# Side-chain edits to a minibinder against SecB

The target was SecB from a gammaproteobacterium, a chaperone that holds proteins unfolded before export. Its binding site comprised an exposed strand, an adjoining hydrophobic patch and a helix bearing charged side chains.

Target sequence: MAEEQKENGGNGEAAGNGAGGGQRFALELIYVKDLSFEVPNAPEVYSEKHAETQVNMNLQNAHKLVADDSYEVSLSISLHATLGERTMFMVELEQAGLFRISGFPDNTMRQLISATCPATLFPYARESVSSTIARGGFPAILLQPINFDALFSQAEAERGRADA

Starting 79-residue binder: RRERVRLRVVDPDGNVLEVEAPLDVDRPNQYLPVGDTIFGAFLNDDGEWRVVVQRDEPLSPEEFRALVRRFVEQVERLQ

Folding the sequences together gives this model.
């Protein structure tokens, strides 16, 4: 099967199936599945001093197999900004990507899905959260970097020790 | 759905605490920032939660206990 080379030697058409026979990891599509932004105490909240606003955030990932070797991986961010008991704003985001993943041992597959894929999605999710907050008229929030690979590797090491 | 679960919290320096906190048991991989520290909560196949801590600076056992207390307080306030 001839590969379609329509451009002057652009990057990276892989050889056809069977030439490598092995491992594949590719991002095929990135998309937002859900985004909500709420300012339940508008407009009064805009008169508040923002310097002592507390930001509580959690992130969660999920995945599902949607076709042969094709996984939808998502990174969900929940962010709740408060001053005392008063809600300043809330953001909910589900950032997803469609990944082709094949040919890896099970332990590598877990690392890819649980760490590498979320790490790939995180910059896109970070930007969406920050820009949405700014559109709401609040100061930009800098999401701290997360080392998804280090956290997952440490948790896998603890599973082995606990089982020992 | 959120359930109170036993968590074994471990940092890179070998400090360990066992605590109870409400976590969403339908989300087996969670990342929970507390200040400048990130807690990673992972549900294993045996139904046990492992919680690890990523932080640049080492912690004394007293500092670790205080940080874990803040983590539990923050998780208690999640809906």
């Amino acid at each position: 099967m001839a590969e379609e080379q329509k451009e002057n030697g652009g990057n990276g058409e892989a050889a056809g199936n069977g030439a490598g026979g092995g491992q594949r990891f590719a991002l095929e599509l990135i998309y937002v599945k859900d985004l909500s932004f709420e300012v339940p105490n508008a407009p009064e909240v805009y008169s508040e001093k923002h310097a002592e606003t507390q930001v509580n955030m959690n992130l969660q990932n999920a995945h599902k197999l949607v076709a042969d070797d094709s996984y939808e991986v998502s990174l969900s961010i929940s962010l709740h900004a408060t001053l005392g008991e008063r809600t300043m704003f809330m953001v909910e985001l589900e950032q997803a990507g469609l990944f082709r993943i094949s040919g890896f041992p099970d332990n590598t597959m877990r690392q890819l899905i649980s760490a590498t894929c979320p790490a790939t999605l995180f910059p896109y999710a970070r930007e969406s959260v920050s820009s949405t907050i700014a559109r709401g008229g609040f100061p930009a929030i800098l999401l701290q970097p997360i080392n998804f690979d280090a956290l997952f590797s440490q948790a896998e090491a603890e599973r082995g020790r606990a089982d020992a | 759905r959120r359930e109170r679960v036993r968590l074994r919290v471990v940092d890179p320096d070998g400090n360990v605490l066992e605590v109870e906190a409400p976590l969403d048991v339908d989300r087996p991989n969670q990342y929970l920032p507390v200040g400048d520290t990130i807690f990673g909560a992972f549900l294993n196949d045996d139904g046990e939660w492992r919680v690890v801590v990523q932080r640049d600076e080492p912690l004394s056992p007293e500092e670790f206990r205080a940080l874990v207390r803040r983590f539990v307080e923050q998780v208690e306030r999640l809906q």

The binder's third strand paired with the target strand at Leu59 and Asn61. Binder Tyr31, Ile38 and Phe42 lay against the patch around target Leu151, while binder Arg8 and Asp45 formed salt bridges with target Glu158 and Arg159, respectively.

All structures and binding changes described here were computed, not measured experimentally. Each variant was built from and compared with the best design so far, termed the reference. Edits refer to binder positions.

## P28T

P28T left predicted binding essentially unchanged. Neither proline nor threonine made a persistent target contact from this third-strand position, so restoring the backbone NH that proline lacks was apparently not enough to help.

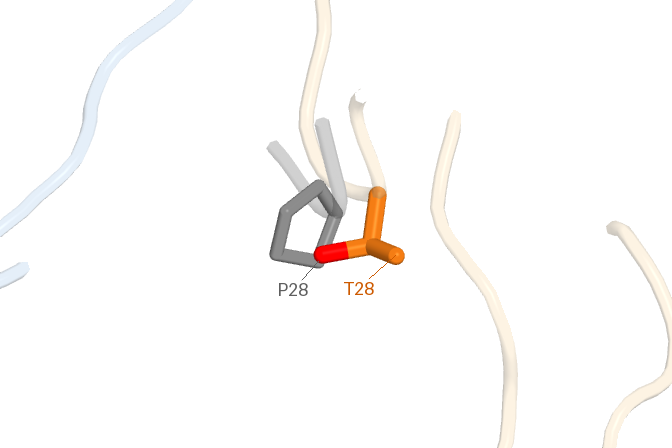
P28T, with no target residue near enough to draw; close-ups show old side chains in gray, new ones in orange and target residues in blue. Here and below, any dashes link polar atoms that lie close in one sampled model; only those that persist from model to model count as bonds in the text.

## I38F + D45E

I38F + D45E was predicted to destabilize the complex severely. Binder Ile38, on the fourth strand, had rested against target Ile146 and Leu151, and loop residue Asp45 had paired with target Arg159. The variant could not be placed reliably. A rigid ring or a longer acid may have fitted poorly, but their effects were not separated.

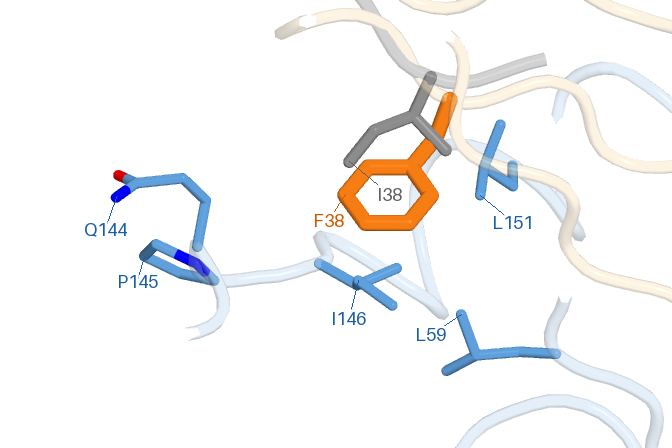
I38F near target Leu59, Pro145, Ile146 and Leu151.

## Q30A + R50H

Q30A + R50H performed on par with the reference in silico. Binder Ala30 still touched target Gln60, whereas His50, on the fifth strand, lost the arginine's contact with target Glu158. Binder Arg8 and Val10 also disengaged from Glu158, but new hydrogen bonds from the backbone of binder Asp24 and Arg27 to target Gln60 may have compensated.

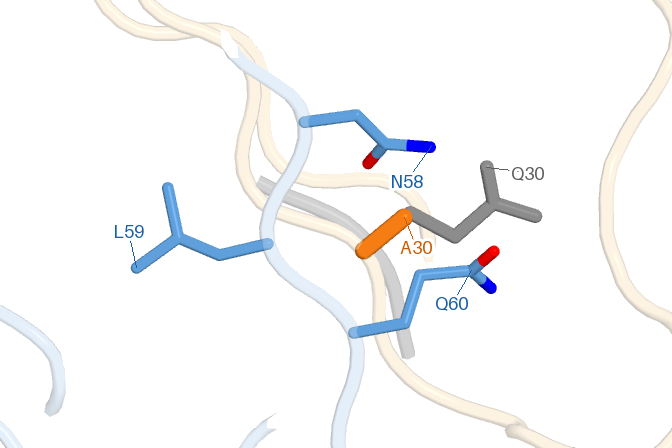
Q30A beside target Asn58, Leu59 and Gln60.

## R8I + Y31R

With R8I + Y31R, the modelled interaction was about as strong, although the binder adopted a different pose. Binder Ile8 could not form the salt bridge to target Glu158. Tyr31 had paired with the backbone of target Leu59 and nestled against Leu59, Phe148 and Leu151; Arg31 touched only target Phe152. The result therefore did not show that arginine suited the original pocket.

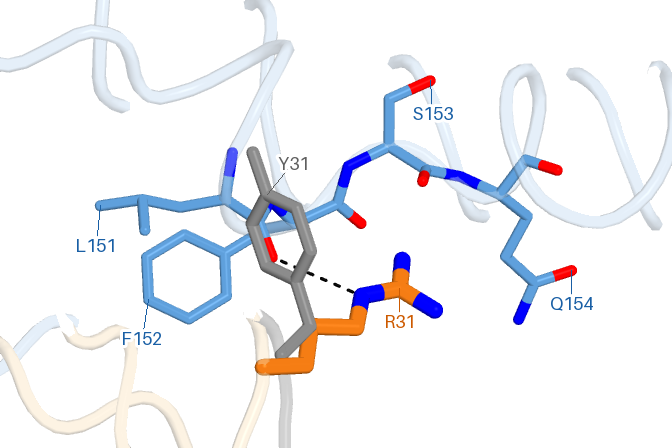
Y31R near target Leu151, Phe152, Ser153 and Gln154, with the old binder superimposed on the new pose.

## N29Q + Y31F

N29Q + Y31F had little effect on predicted stability. Binder Gln29 retained the asparagine's hydrogen bonds to target Asn61 and Ser114. Phe31 kept the tyrosine's strand pairing and hydrophobic contacts but lost its hydrogen bond to the target Ser114 backbone, suggesting that the hydroxyl was dispensable.

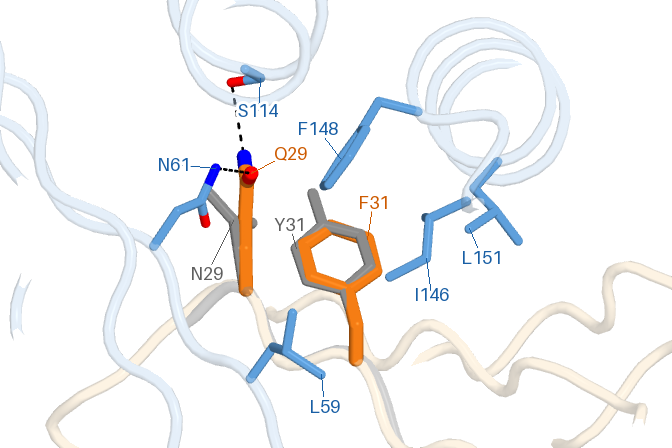
Y31F and N29Q among target Leu59, Asn61, Ser114, Phe148 and Leu151.

## Y31Q + P33S

Y31Q + P33S was predicted to bind far more weakly, and no dependable pose emerged. Binder Tyr31 had covered the hydrophobic patch, and Pro33 had lain against target Met57 and Leu59. Exchanging both rings for polar side chains plausibly removed too much nonpolar contact at once.

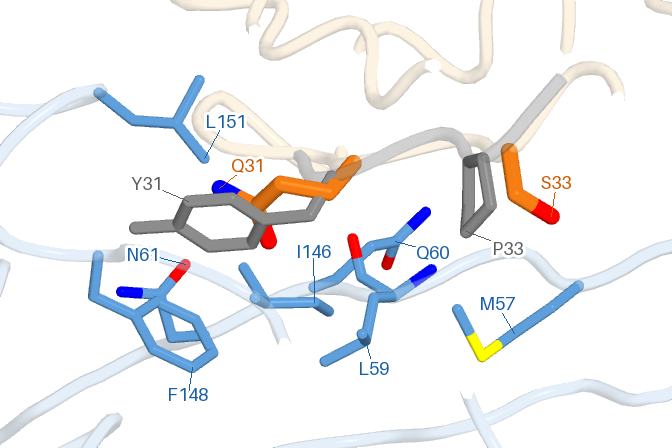
Y31Q and P33S near target Met57, Leu59, Phe148 and Leu151.

## P28D

P28D outperformed the reference in silico and replaced it. Where proline had made no lasting contact, binder Asp28 paired with the backbone of target Asn61, touched Ala62 and hydrogen-bonded to both the backbone and side chain of His63. Binder Gln30 also gained a hydrogen bond to target Gln60. Because threonine had not helped, the benefit probably depended on the short carboxylate anchoring this end of the strand.

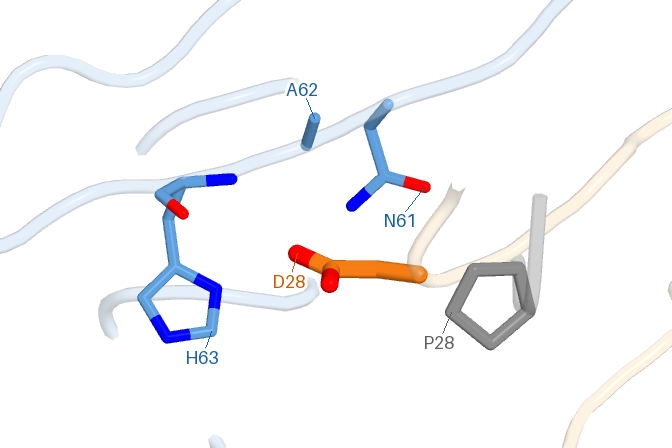
P28D beside target Asn61, Ala62 and His63.

## Q74K

Q74K was predicted to bind about as tightly as the reference and was not retained. In the binder's helix, Lys74 kept the glutamine's contact with target Asn56 and added a hydrogen bond to the target Met57 backbone. Such an exposed bond may offer little advantage over hydration.

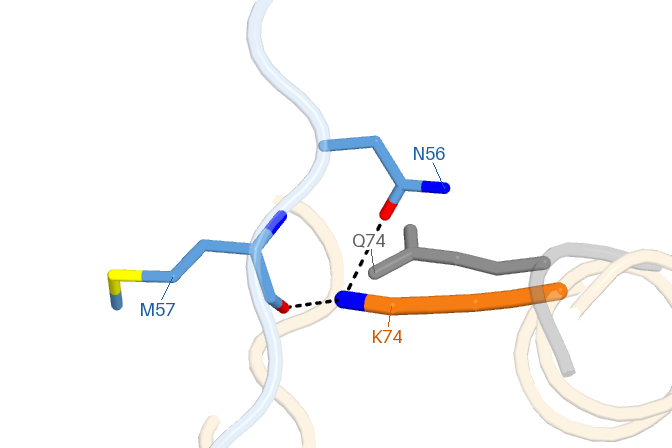
Q74K next to target Asn56 and Met57.

## D28E + L78F

The modelled interaction became much weaker with D28E + L78F. Binder Glu28 only grazed target Asn61 and His63, forfeiting the aspartate's hydrogen bonds. In the helix, Phe78 extended the leucine's contact with target Asn58 to target Asn56, Met57, Ser78 and His80. The extra methylene at position 28 probably misplaced the carboxylate, although the larger ring may also have disturbed the fit.

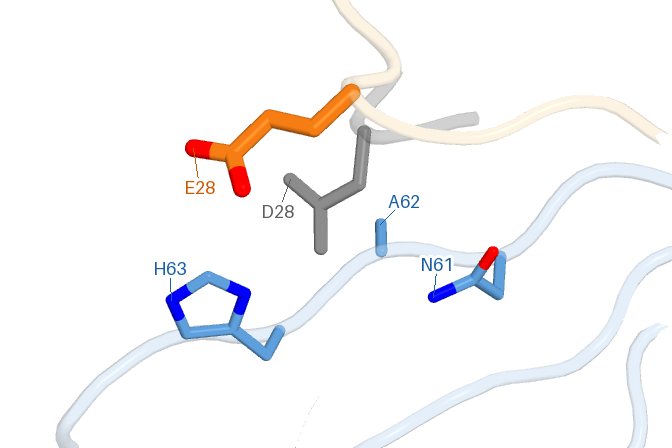
D28E beside target Asn61, Ala62 and His63.

## L32W + I38W

L32W + I38W neither stabilized nor destabilized the predicted complex appreciably. Binder Trp32 touched target Asn58, as leucine had. Trp38 kept target Ile146, exchanged Leu151 for Leu59 and Pro145, and hydrogen-bonded to the Pro145 backbone. Position 38 thus accommodated a large ring, so bulk alone seemed unlikely to explain the result for I38F + D45E.

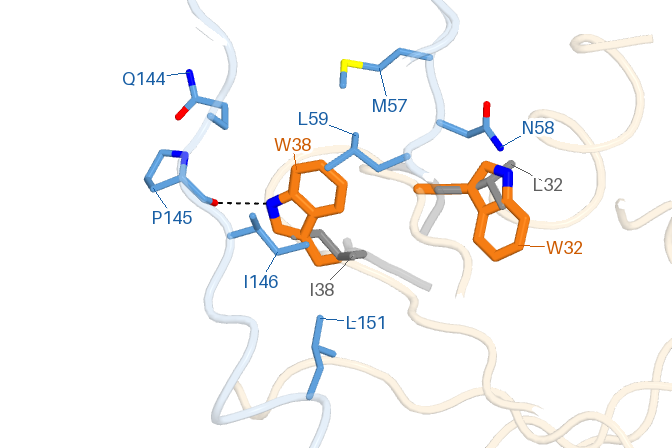
I38W and L32W near target Asn58, Leu59, Pro145 and Ile146.

## R2M

R2M made no clear difference in silico. This first-strand position had no sustained target contact with either side chain, consistent with a minor role in recognition.

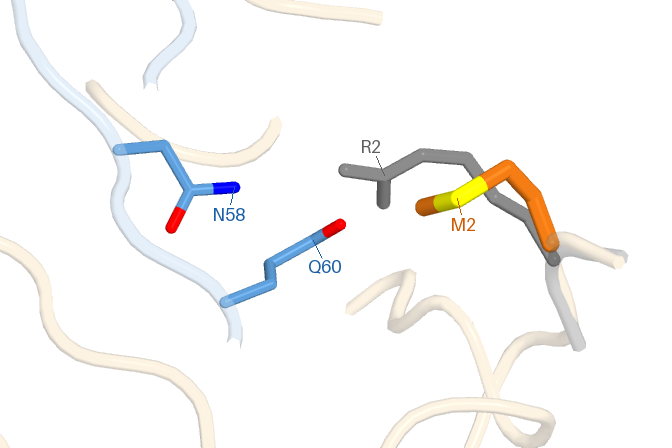
R2M with target Asn58 and Gln60.

## D28R + Q30R

D28R + Q30R underperformed by a wide margin in silico, leaving the binder's placement uncertain. Binder Asp28 had hydrogen-bonded to target Asn61 and His63, and Gln30 to target Gln60. Two long cations probably could not reproduce this compact polar network, although neither was tested alone.

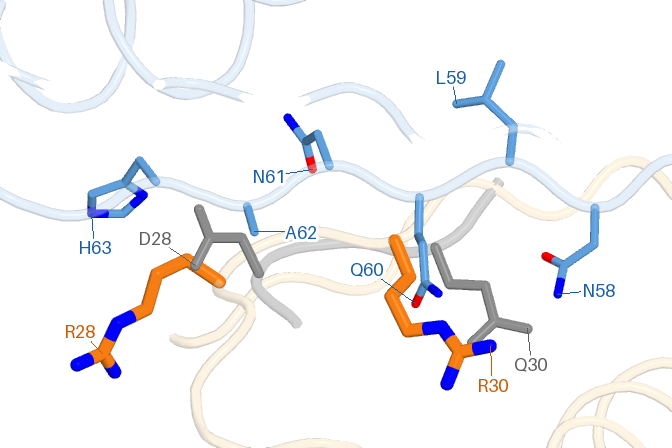
D28R and Q30R along target Asn58 to His63.

## V10L

Predicted binding held steady with V10L. On the binder's first strand, leucine leaned on target Glu158 just as valine had; an extra nonpolar carbon presumably had little to offer a charged neighbour.

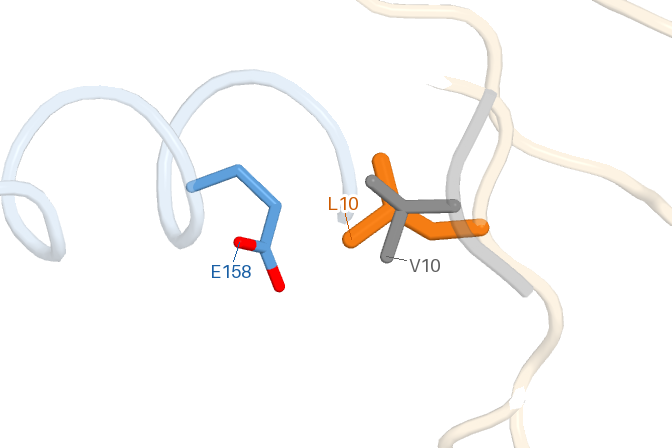
V10L beside target Glu158.

## R27K + V34I

R27K + V34I was predicted to stabilize the complex and became the reference, carrying Asp28 forward. Binder Lys27, in the loop before the third strand, touched target Gln60 as arginine had, and neither Val34 nor Ile34 engaged the target. Binder Asn29 regained a hydrogen bond to target Asn61. A subtle adjustment of the strand was possible, but the contacts did not reveal which edit helped.

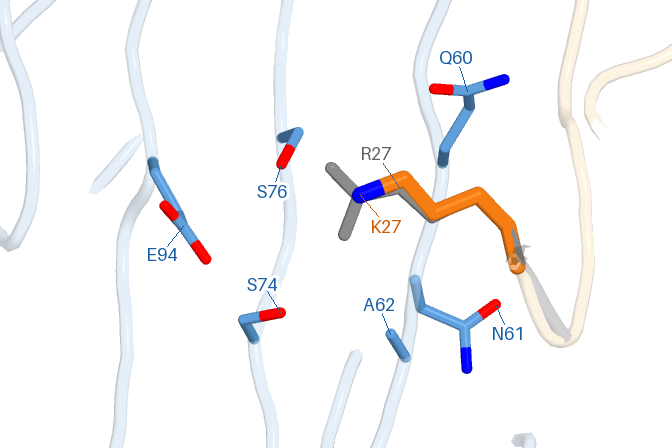
R27K near target Gln60, Asn61, Ala62 and Ser76.

## Q30N + L32Y

Q30N + L32Y was predicted to bind more tightly, and both edits joined the reference. Binder Asn30 still touched target Gln60 but lacked the glutamine's hydrogen bonds to Asn58 and Gln60, while Tyr32 replaced leucine against target Asn58. Elsewhere, binder Phe42 moved from target Leu151 to Glu158 and Arg159, and binder Arg50 met Glu158. The gain may have reflected reseating against the target helix, since the edited positions added no partners.

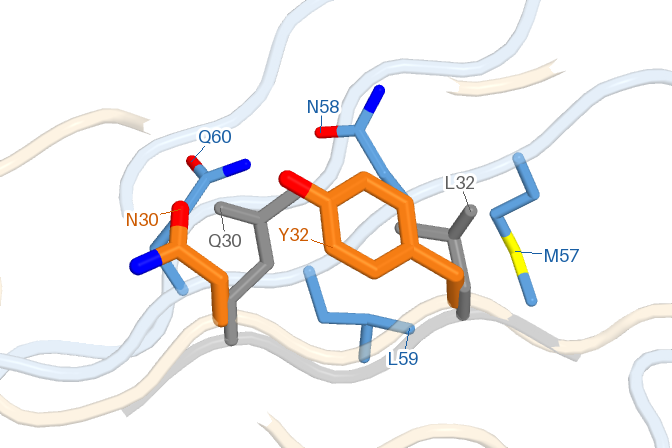
Q30N and L32Y beside target Met57, Asn58, Leu59 and Gln60.

## K27R + D46R

K27R + D46R weakened the modelled interaction, and the reference stood. Binder Arg27 added a hydrogen bond to the lysine's contact with target Gln60. Loop residue Asp46 had merely brushed target Ala164, and Arg46 found no regular partner. The contacts did not explain the loss, though charge reversal in the loop facing target Arg159 could have contributed.

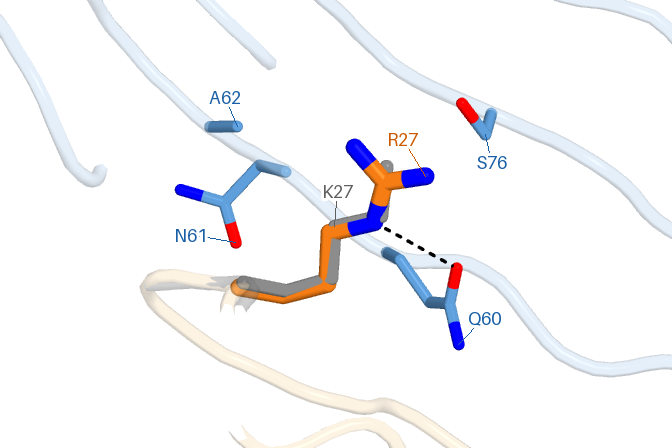
K27R near target Gln60, Asn61, Ala62 and Ser76.

## V16E + N44E

V16E + N44E underperformed in silico and was not kept. Binder Glu44, on the fourth strand, turned the asparagine's contact with target Arg159 into a salt bridge, while binder Phe42 shifted from target Glu158 and Arg159 to Leu151 and Phe152. Position 16, on the second strand, contacted the target in neither design. That shift, or the loss of a strand-favoring valine, may have outweighed the new ion pair.

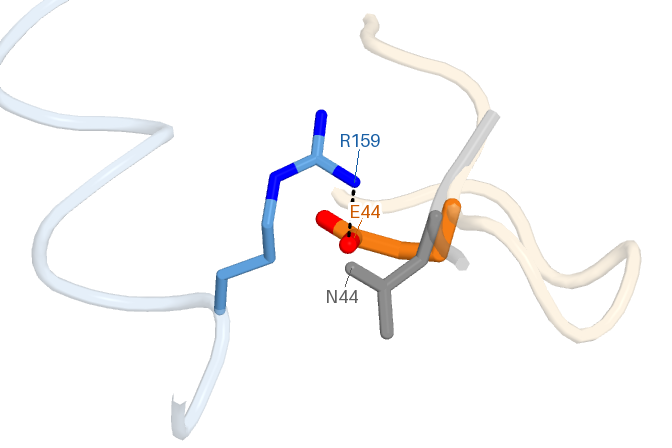
N44E beside target Arg159.

## Resulting design

The best design carried R27K + P28D + Q30N + L32Y + V34I. It had a confidently modelled interface and was predicted to bind far more tightly than the starting binder.

Its sequence: RRERVRLRVVDPDGNVLEVEAPLDVDKDNNYYPIGDTIFGAFLNDDGEWRVVVQRDEPLSPEEFRALVRRFVEQVERLQ

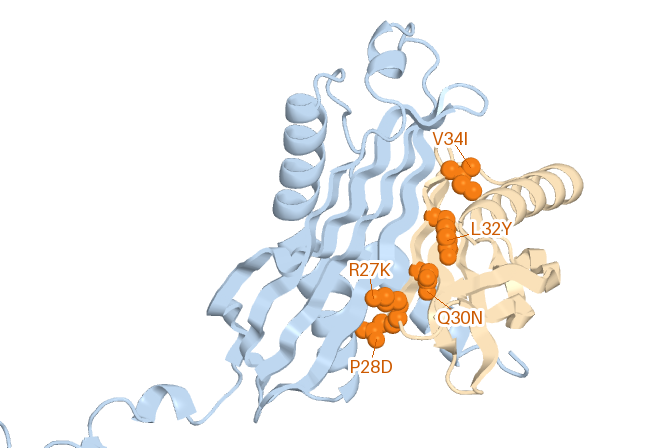
The whole final complex, with the target in pale blue, the binder in pale orange and side chains differing from the start as orange spheres.

## What the predictions favored at this site

The predictions favored a binder strand paired with target Leu59 and Asn61 and anchored at His63 by aspartate at binder position 28, the only edit beneficial on its own. Binder position 29 accepted either amide side chain. Lys27 with Ile34, and Asn30 with Tyr32, were favored as pairs.

The target's hydrophobic surface at Met57, Leu59, Ile146, Phe148 and Leu151 was suited by tyrosine or phenylalanine at binder position 31, proline at 33 and isoleucine at 38, where tryptophan was also tolerated. In the best design, binder Phe42 lay along the target helix, Arg8 and Arg50 paired with target Glu158, and Asp45 paired with target Arg159.

The predictions argued against longer charged residues at binder position 28, polar replacements at both 31 and 33, and the combinations I38F + D45E, K27R + D46R and V16E + N44E, although all this evidence came from paired edits. An added hydrogen bond, salt bridge or larger side chain did not by itself ensure tighter predicted binding.